Engineer: A tyrosine on one of the target's strands offers an antibody both an aromatic ring and a hydroxyl. The target is an archaeal ATP synthase subunit alpha, or part of it: MSAEIFKVAGPVVVATGMDAQMYDVVYVGKEELMGEVIQIEGEKSYIQVYEDTTGVKPGEPVKKHRTTTIRRTRSGPTRLDL

The starting antibody Fv is: VH: QVQLQESGPGLVKPSETLSLTCTVSGFSIRKADWHWVRQAPGKGLEWLGVIDKSGSTSYNTPFTSRLTISVDTSKNQFSLKLSSVTAADTAVYYCARRYLRTLDHWGQGTLVTVSS VL: EIVLTQSPDFQSVTPKEKVTITCRASQSVSLLLHWYQQKPDQSPKLLIKHALKLMSGIPSRFSGSGSGTDFTLTINSLEAEDAATYYCQQSDDTPWTFGQGTKLEIK

Where do they meet?

Analyst: Numbering each chain sequentially, that tyrosine is target Y23. VH contacts it along with target V25, E36, Q48 and T73, while VL covers target M34, Y50, H65 and R66. Every structure and outcome here is a model's prediction, not a lab result.

Engineer: Would H to Y at position 50 of VL be a gain or a loss for binding?

Analyst: A predicted loss. This CDR-L2 histidine rests against target Y50, and the mutant cannot be placed reliably. The larger ring may not fit.

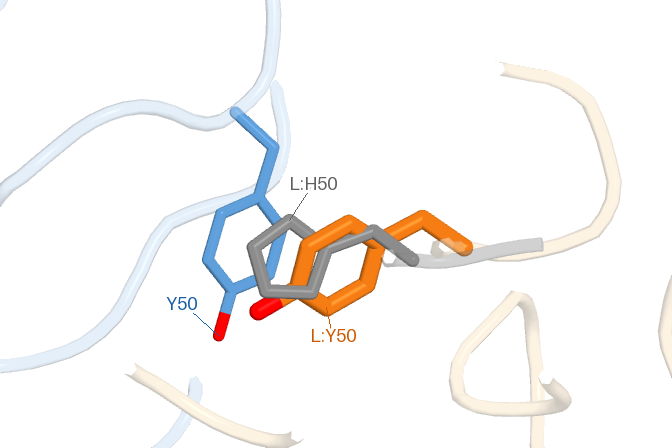
VL H to Y at position 50, with the old side chain gray, the new one orange and target Y50 blue. The close-ups each come from a single predicted structure, whose polar contacts are dashed; the description keeps to bonds found in a majority of the models.

Engineer: True or false: K to R at position 53 of VL would outperform the baseline.

Analyst: False, they are predicted to tie. The CDR-L2 lysine grazes target Y50. Arginine hydrogen bonds to that residue's backbone, and VH Y59 meets target T73, without evident benefit.

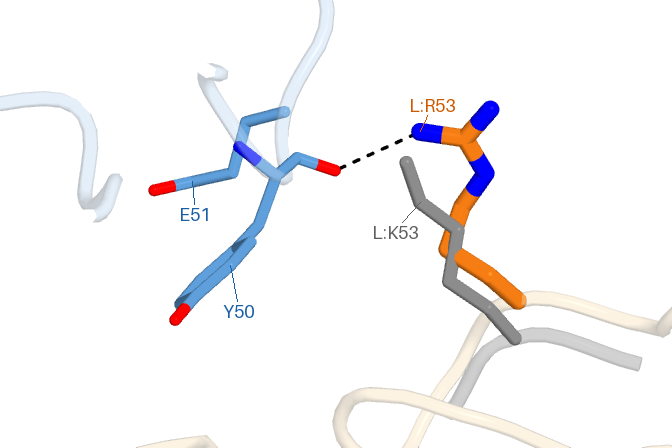
VL K to R at position 53, with target Y50 and E51.

Engineer: Compare K to M at position 53 of VL with the baseline. Which binds more tightly?

Analyst: Neither, in the model. The pose shifts, but methionine skims target Y50 as lysine does, suggesting the charge matters little.

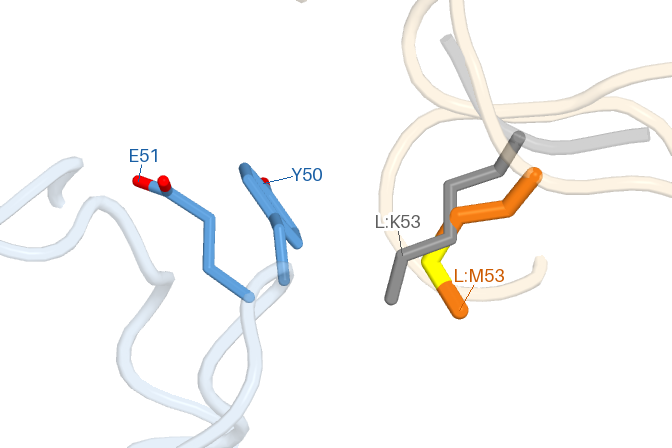
VL K to M at position 53, with target Y50 and E51.

Engineer: Does K to P at position 53 of VH enhance affinity?

Analyst: Yes, predicted affinity rises, and this becomes the baseline. The CDR-H2 lysine hydrogen bonds to target Y23, whereas proline has no lasting contact in the shifted pose. Contacts don't explain the gain, though proline may restrain the loop helpfully.

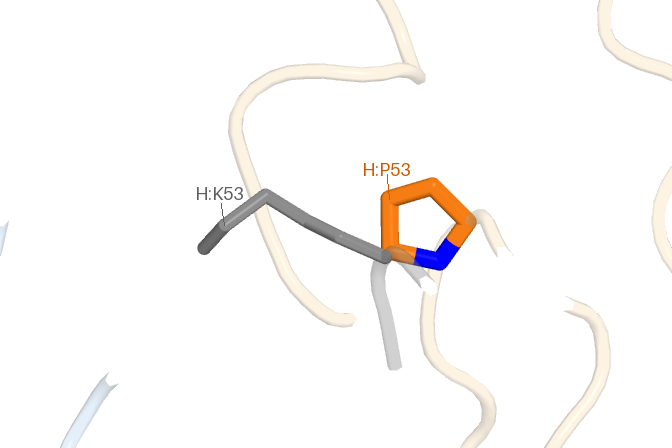
VH K to P at position 53, with the old binder laid onto the new pose.

Engineer: Is R to F at position 98 of VH a gain or a loss?

Analyst: A large predicted loss. This CDR-H3 arginine lies against target Y23 and forms a salt bridge with target E36. Phenylalanine leaves the pose uncertain, perhaps because a rigid, uncharged ring poorly suits that acidic neighbour.

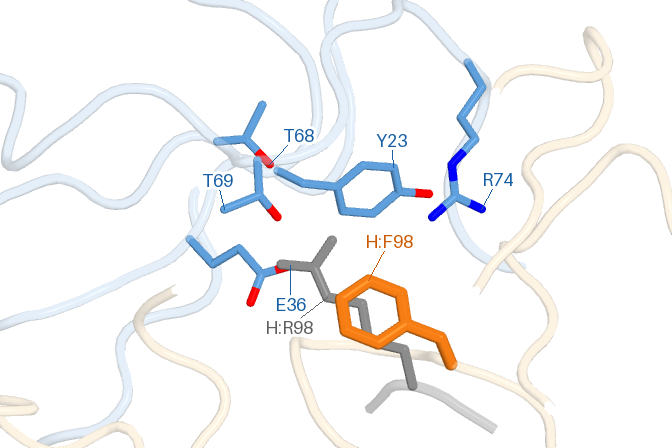
VH R to F at position 98, with target residues including Y23 and E36.

Engineer: True or false: S to V at position 30 of VL would beat the baseline.

Analyst: False, the prediction is a tie, so serine stays. The pose moves, but either CDR-L1 side chain sits against target M34.

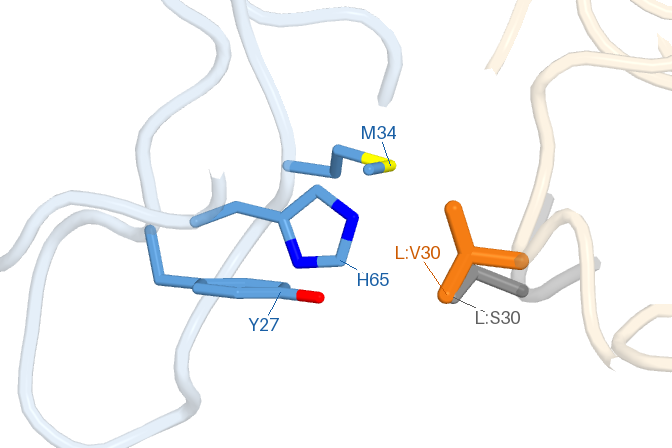
VL S to V at position 30, with target Y27, M34 and H65.

Engineer: Which binds more tightly, the baseline or S to N at position 58 of VH?

Analyst: They are modelled as equivalent. The CDR-H2 serine only brushes target I70, so there is probably little to lose when the pose shifts and asparagine finds no regular partner.

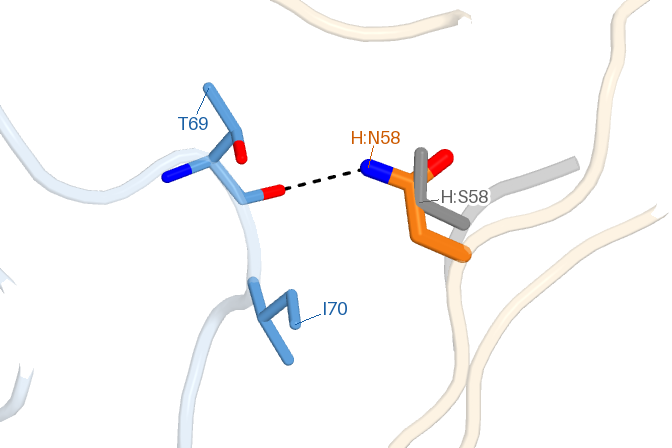
VH S to N at position 58, with target T69 and I70.

Engineer: Does L to F at position 32 of VL enhance affinity?

Analyst: No, predicted affinity falls sharply. This CDR-L1 leucine nestles against target M34 and Y50, and the mutant has no dependable pose. Both side chains are hydrophobic, so size or shape is the likely problem.

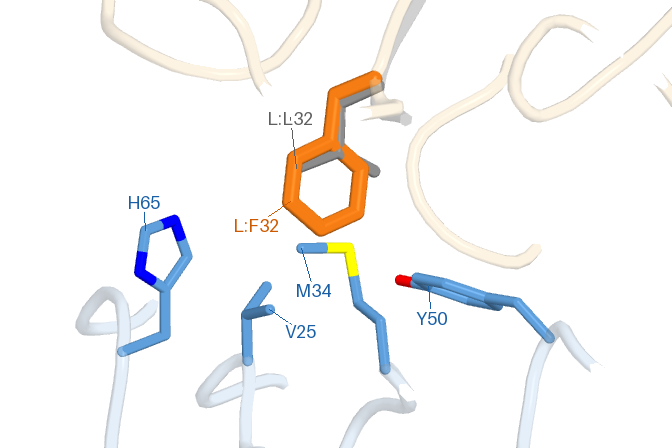
VL L to F at position 32, laid onto the earlier design's pose, with target V25, M34, Y50 and H65.

Engineer: On the current baseline, would H to Y at position 50 of VL be a gain or a loss?

Analyst: A large computed loss. Histidine still leans on target Y50, and tyrosine again leaves the placement unclear. The preference for histidine holds in both backgrounds.

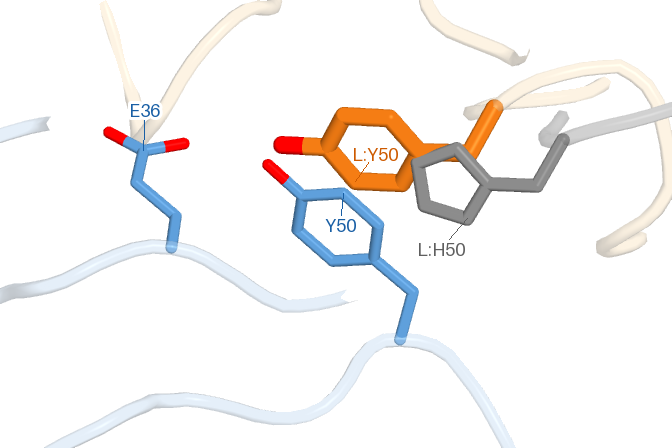
VL H to Y at position 50, with target E36 and Y50.

Engineer: True or false: V to T at position 50 of VH would outperform the baseline.

Analyst: False, a tie is expected. The CDR-H2 valine touches target I70. Threonine, similar in size but polar, gives that up as the pose shifts, so the contact seems dispensable.

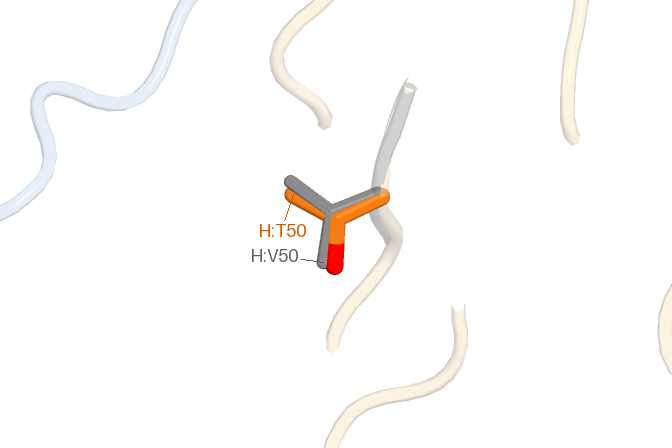
VH V to T at position 50, with the old binder laid onto the new pose.

Engineer: Compare L to I at position 100 of VH with the baseline. Which binds more tightly?

Analyst: The baseline, by a wide predicted margin. This CDR-H3 leucine fits against target E36 and Q48, while isoleucine yields no trustworthy pose. They are isomers, so branching nearer the backbone may spoil the fit.

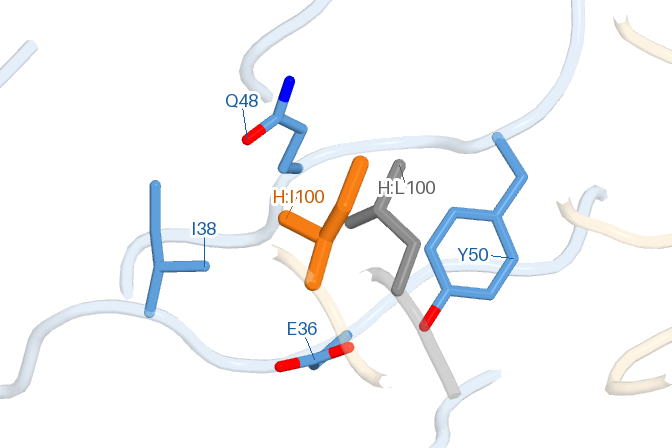
VH L to I at position 100, with target E36, I38, Q48 and Y50.

Engineer: Does pairing V to Y at position 50 with L to I at position 100, both in VH, enhance affinity?

Analyst: No, it is predicted to be greatly diminished. Valine meets target I70 and leucine meets target E36 and Q48, but the mutant's contacts are uncertain. Isoleucine alone already causes a large drop, so tyrosine's own effect is unclear.

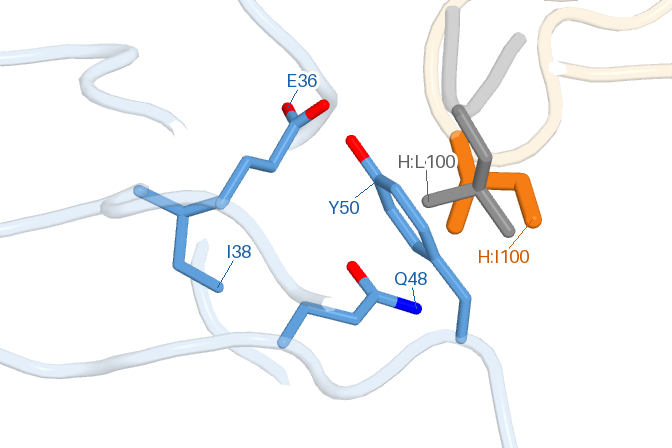
VH L to I at position 100 in the double mutant, with target E36, I38, Q48 and Y50.

Engineer: Would D to P at position 33 of VH be a gain or a loss?

Analyst: A large predicted gain, making this the baseline. The CDR-H1 aspartate touches target Y23 and forms a salt bridge with target R72; proline keeps only the tyrosine contact. As the pose shifts, VH P53 also settles against target Y23 and VH L100 reaches target Y50, while VH R98 leaves target Y23 and E36. Proline rings pack well against aromatics, which may outweigh the lost salt bridges.

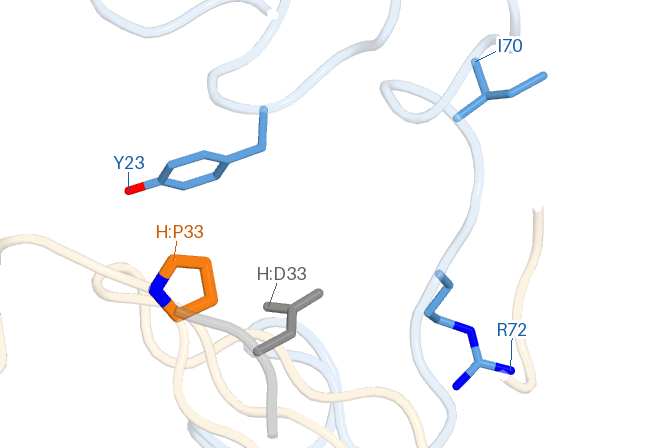
VH D to P at position 33, with target Y23, I70 and R72.

Engineer: True or false: L to Y at position 100 of VH would beat that baseline.

Analyst: False, it is predicted to do far worse. Tyrosine keeps leucine's contacts with target Q48 and Y50 and adds a hydrogen bond to Q48. But the pose moves, parting VH P53 from target Y23 and VL S30 from target M34, and breaking VH R101's backbone bond to target E36. New contacts with target Y23 and E36 apparently don't compensate.

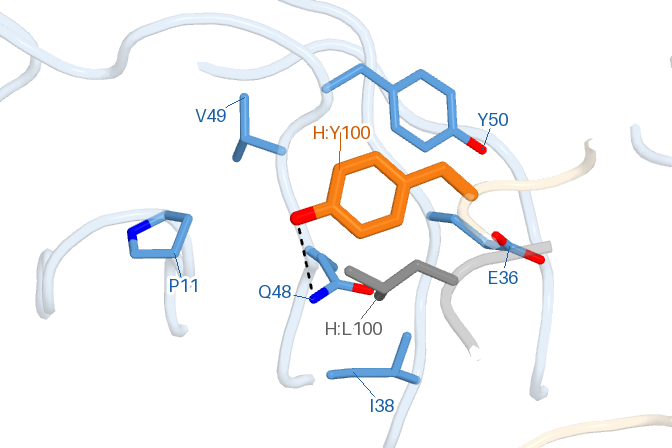
VH L to Y at position 100, with target residues including E36, Q48 and Y50.

Engineer: Which binds more tightly, the baseline or R to T at position 101 of VH?

Analyst: The baseline, the model says. Threonine keeps this CDR-H3 residue's backbone hydrogen bond to target E36 but loses target V25, probably for lack of reach. In the shifted pose VH R98 bonds to target E36 and the backbone of Y23, without making up the difference.

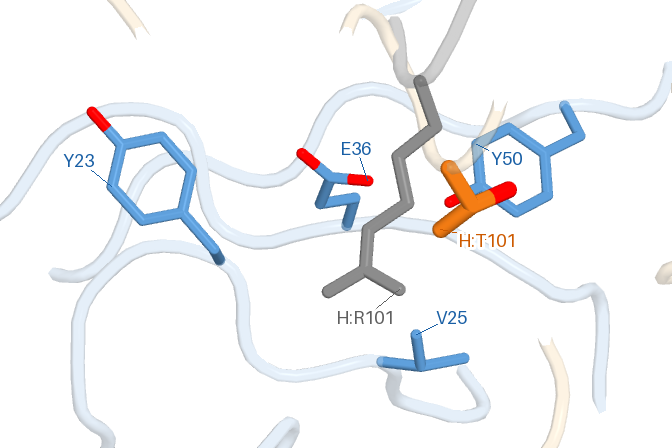
VH R to T at position 101, with target Y23, V25, E36 and Y50.

Engineer: Does S to V at position 30 with D to S at position 93, both in VL, enhance affinity?

Analyst: Yes, computed affinity improves, and both join the baseline. Valine keeps the target M34 contact. In CDR-L3, aspartate lies against target R66, whereas serine only grazes target R66 and D81. The pose shifts, bringing VH V50 and D52 onto target L82 and pairing the backbones of VH T57 and target R79. Removing a negative charge near target D81 may help, but valine's earlier tie comes from another baseline, so neither mutation gets sole credit.

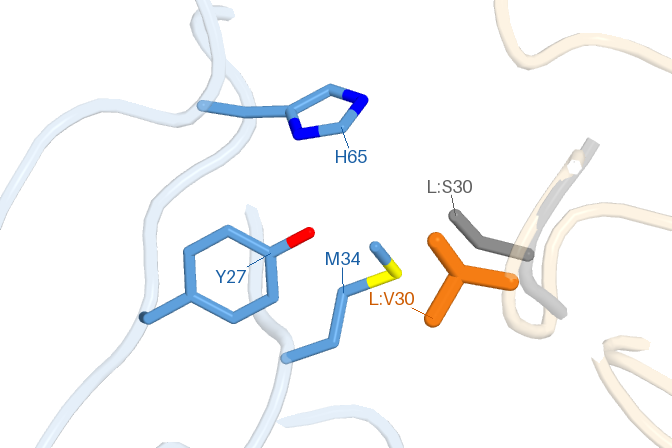
VL S to V at position 30 in the double mutant, with target Y27, M34 and H65.

Engineer: Is S to N at position 56 of VH a gain or a loss?

Analyst: Neither, by prediction. The CDR-H2 serine skims target P77, R79 and L82. Asparagine rests more fully on R79 with no clear advantage, so serine stays.

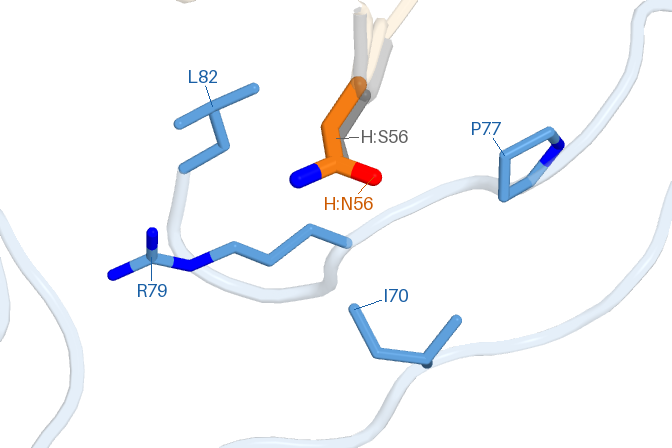
VH S to N at position 56, with target I70, P77, R79 and L82.

Engineer: Which design comes out best?

Analyst: The one carrying VH P33 and P53 with VL V30 and S93. Its interface is confidently modelled, and it is predicted to bind far better than the start: VH: QVQLQESGPGLVKPSETLSLTCTVSGFSIRKAPWHWVRQAPGKGLEWLGVIDPSGSTSYNTPFTSRLTISVDTSKNQFSLKLSSVTAADTAVYYCARRYLRTLDHWGQGTLVTVSS VL: EIVLTQSPDFQSVTPKEKVTITCRASQSVVLLLHWYQQKPDQSPKLLIKHALKLMSGIPSRFSGSGSGTDFTLTINSLEAEDAATYYCQQSDSTPWTFGQGTKLEIK

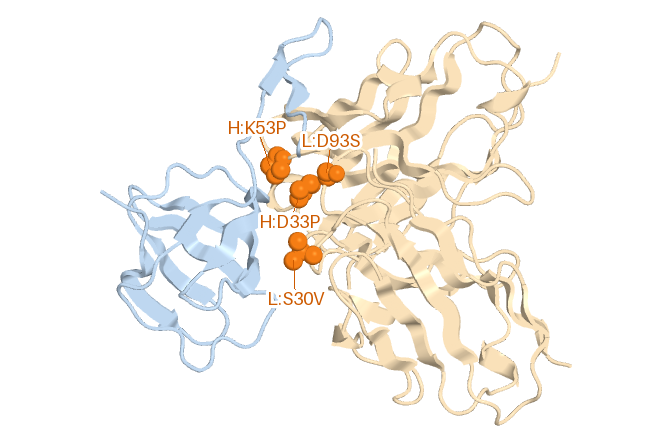
The final complex, with the target pale blue, the binder pale orange and the mutated side chains as orange spheres.

Engineer: What does this target want from a binder?

Analyst: The predictions favor prolines at VH 33 and 53 against target Y23, leucine at VH 100 beside target Q48, and a long arginine at VH 101 reaching target V25 while its backbone bonds to target E36. They favor VL L32 against target M34 and Y50, and VL H50 beside that same tyrosine. VL V30 and S93 are favored as a pair, in a pose with CDR-H2 along target P77, R79 and L82. Acidic VL D92 meets target H65 and R66, though no mutant tests it.

They disfavor phenylalanine at VL 32 or VH 98, tyrosine at VL 50 or VH 100, isoleucine at VH 100 and threonine at VH 101. Close fit around the target's tyrosines appears to count for more than extra hydrogen bonds or salt bridges.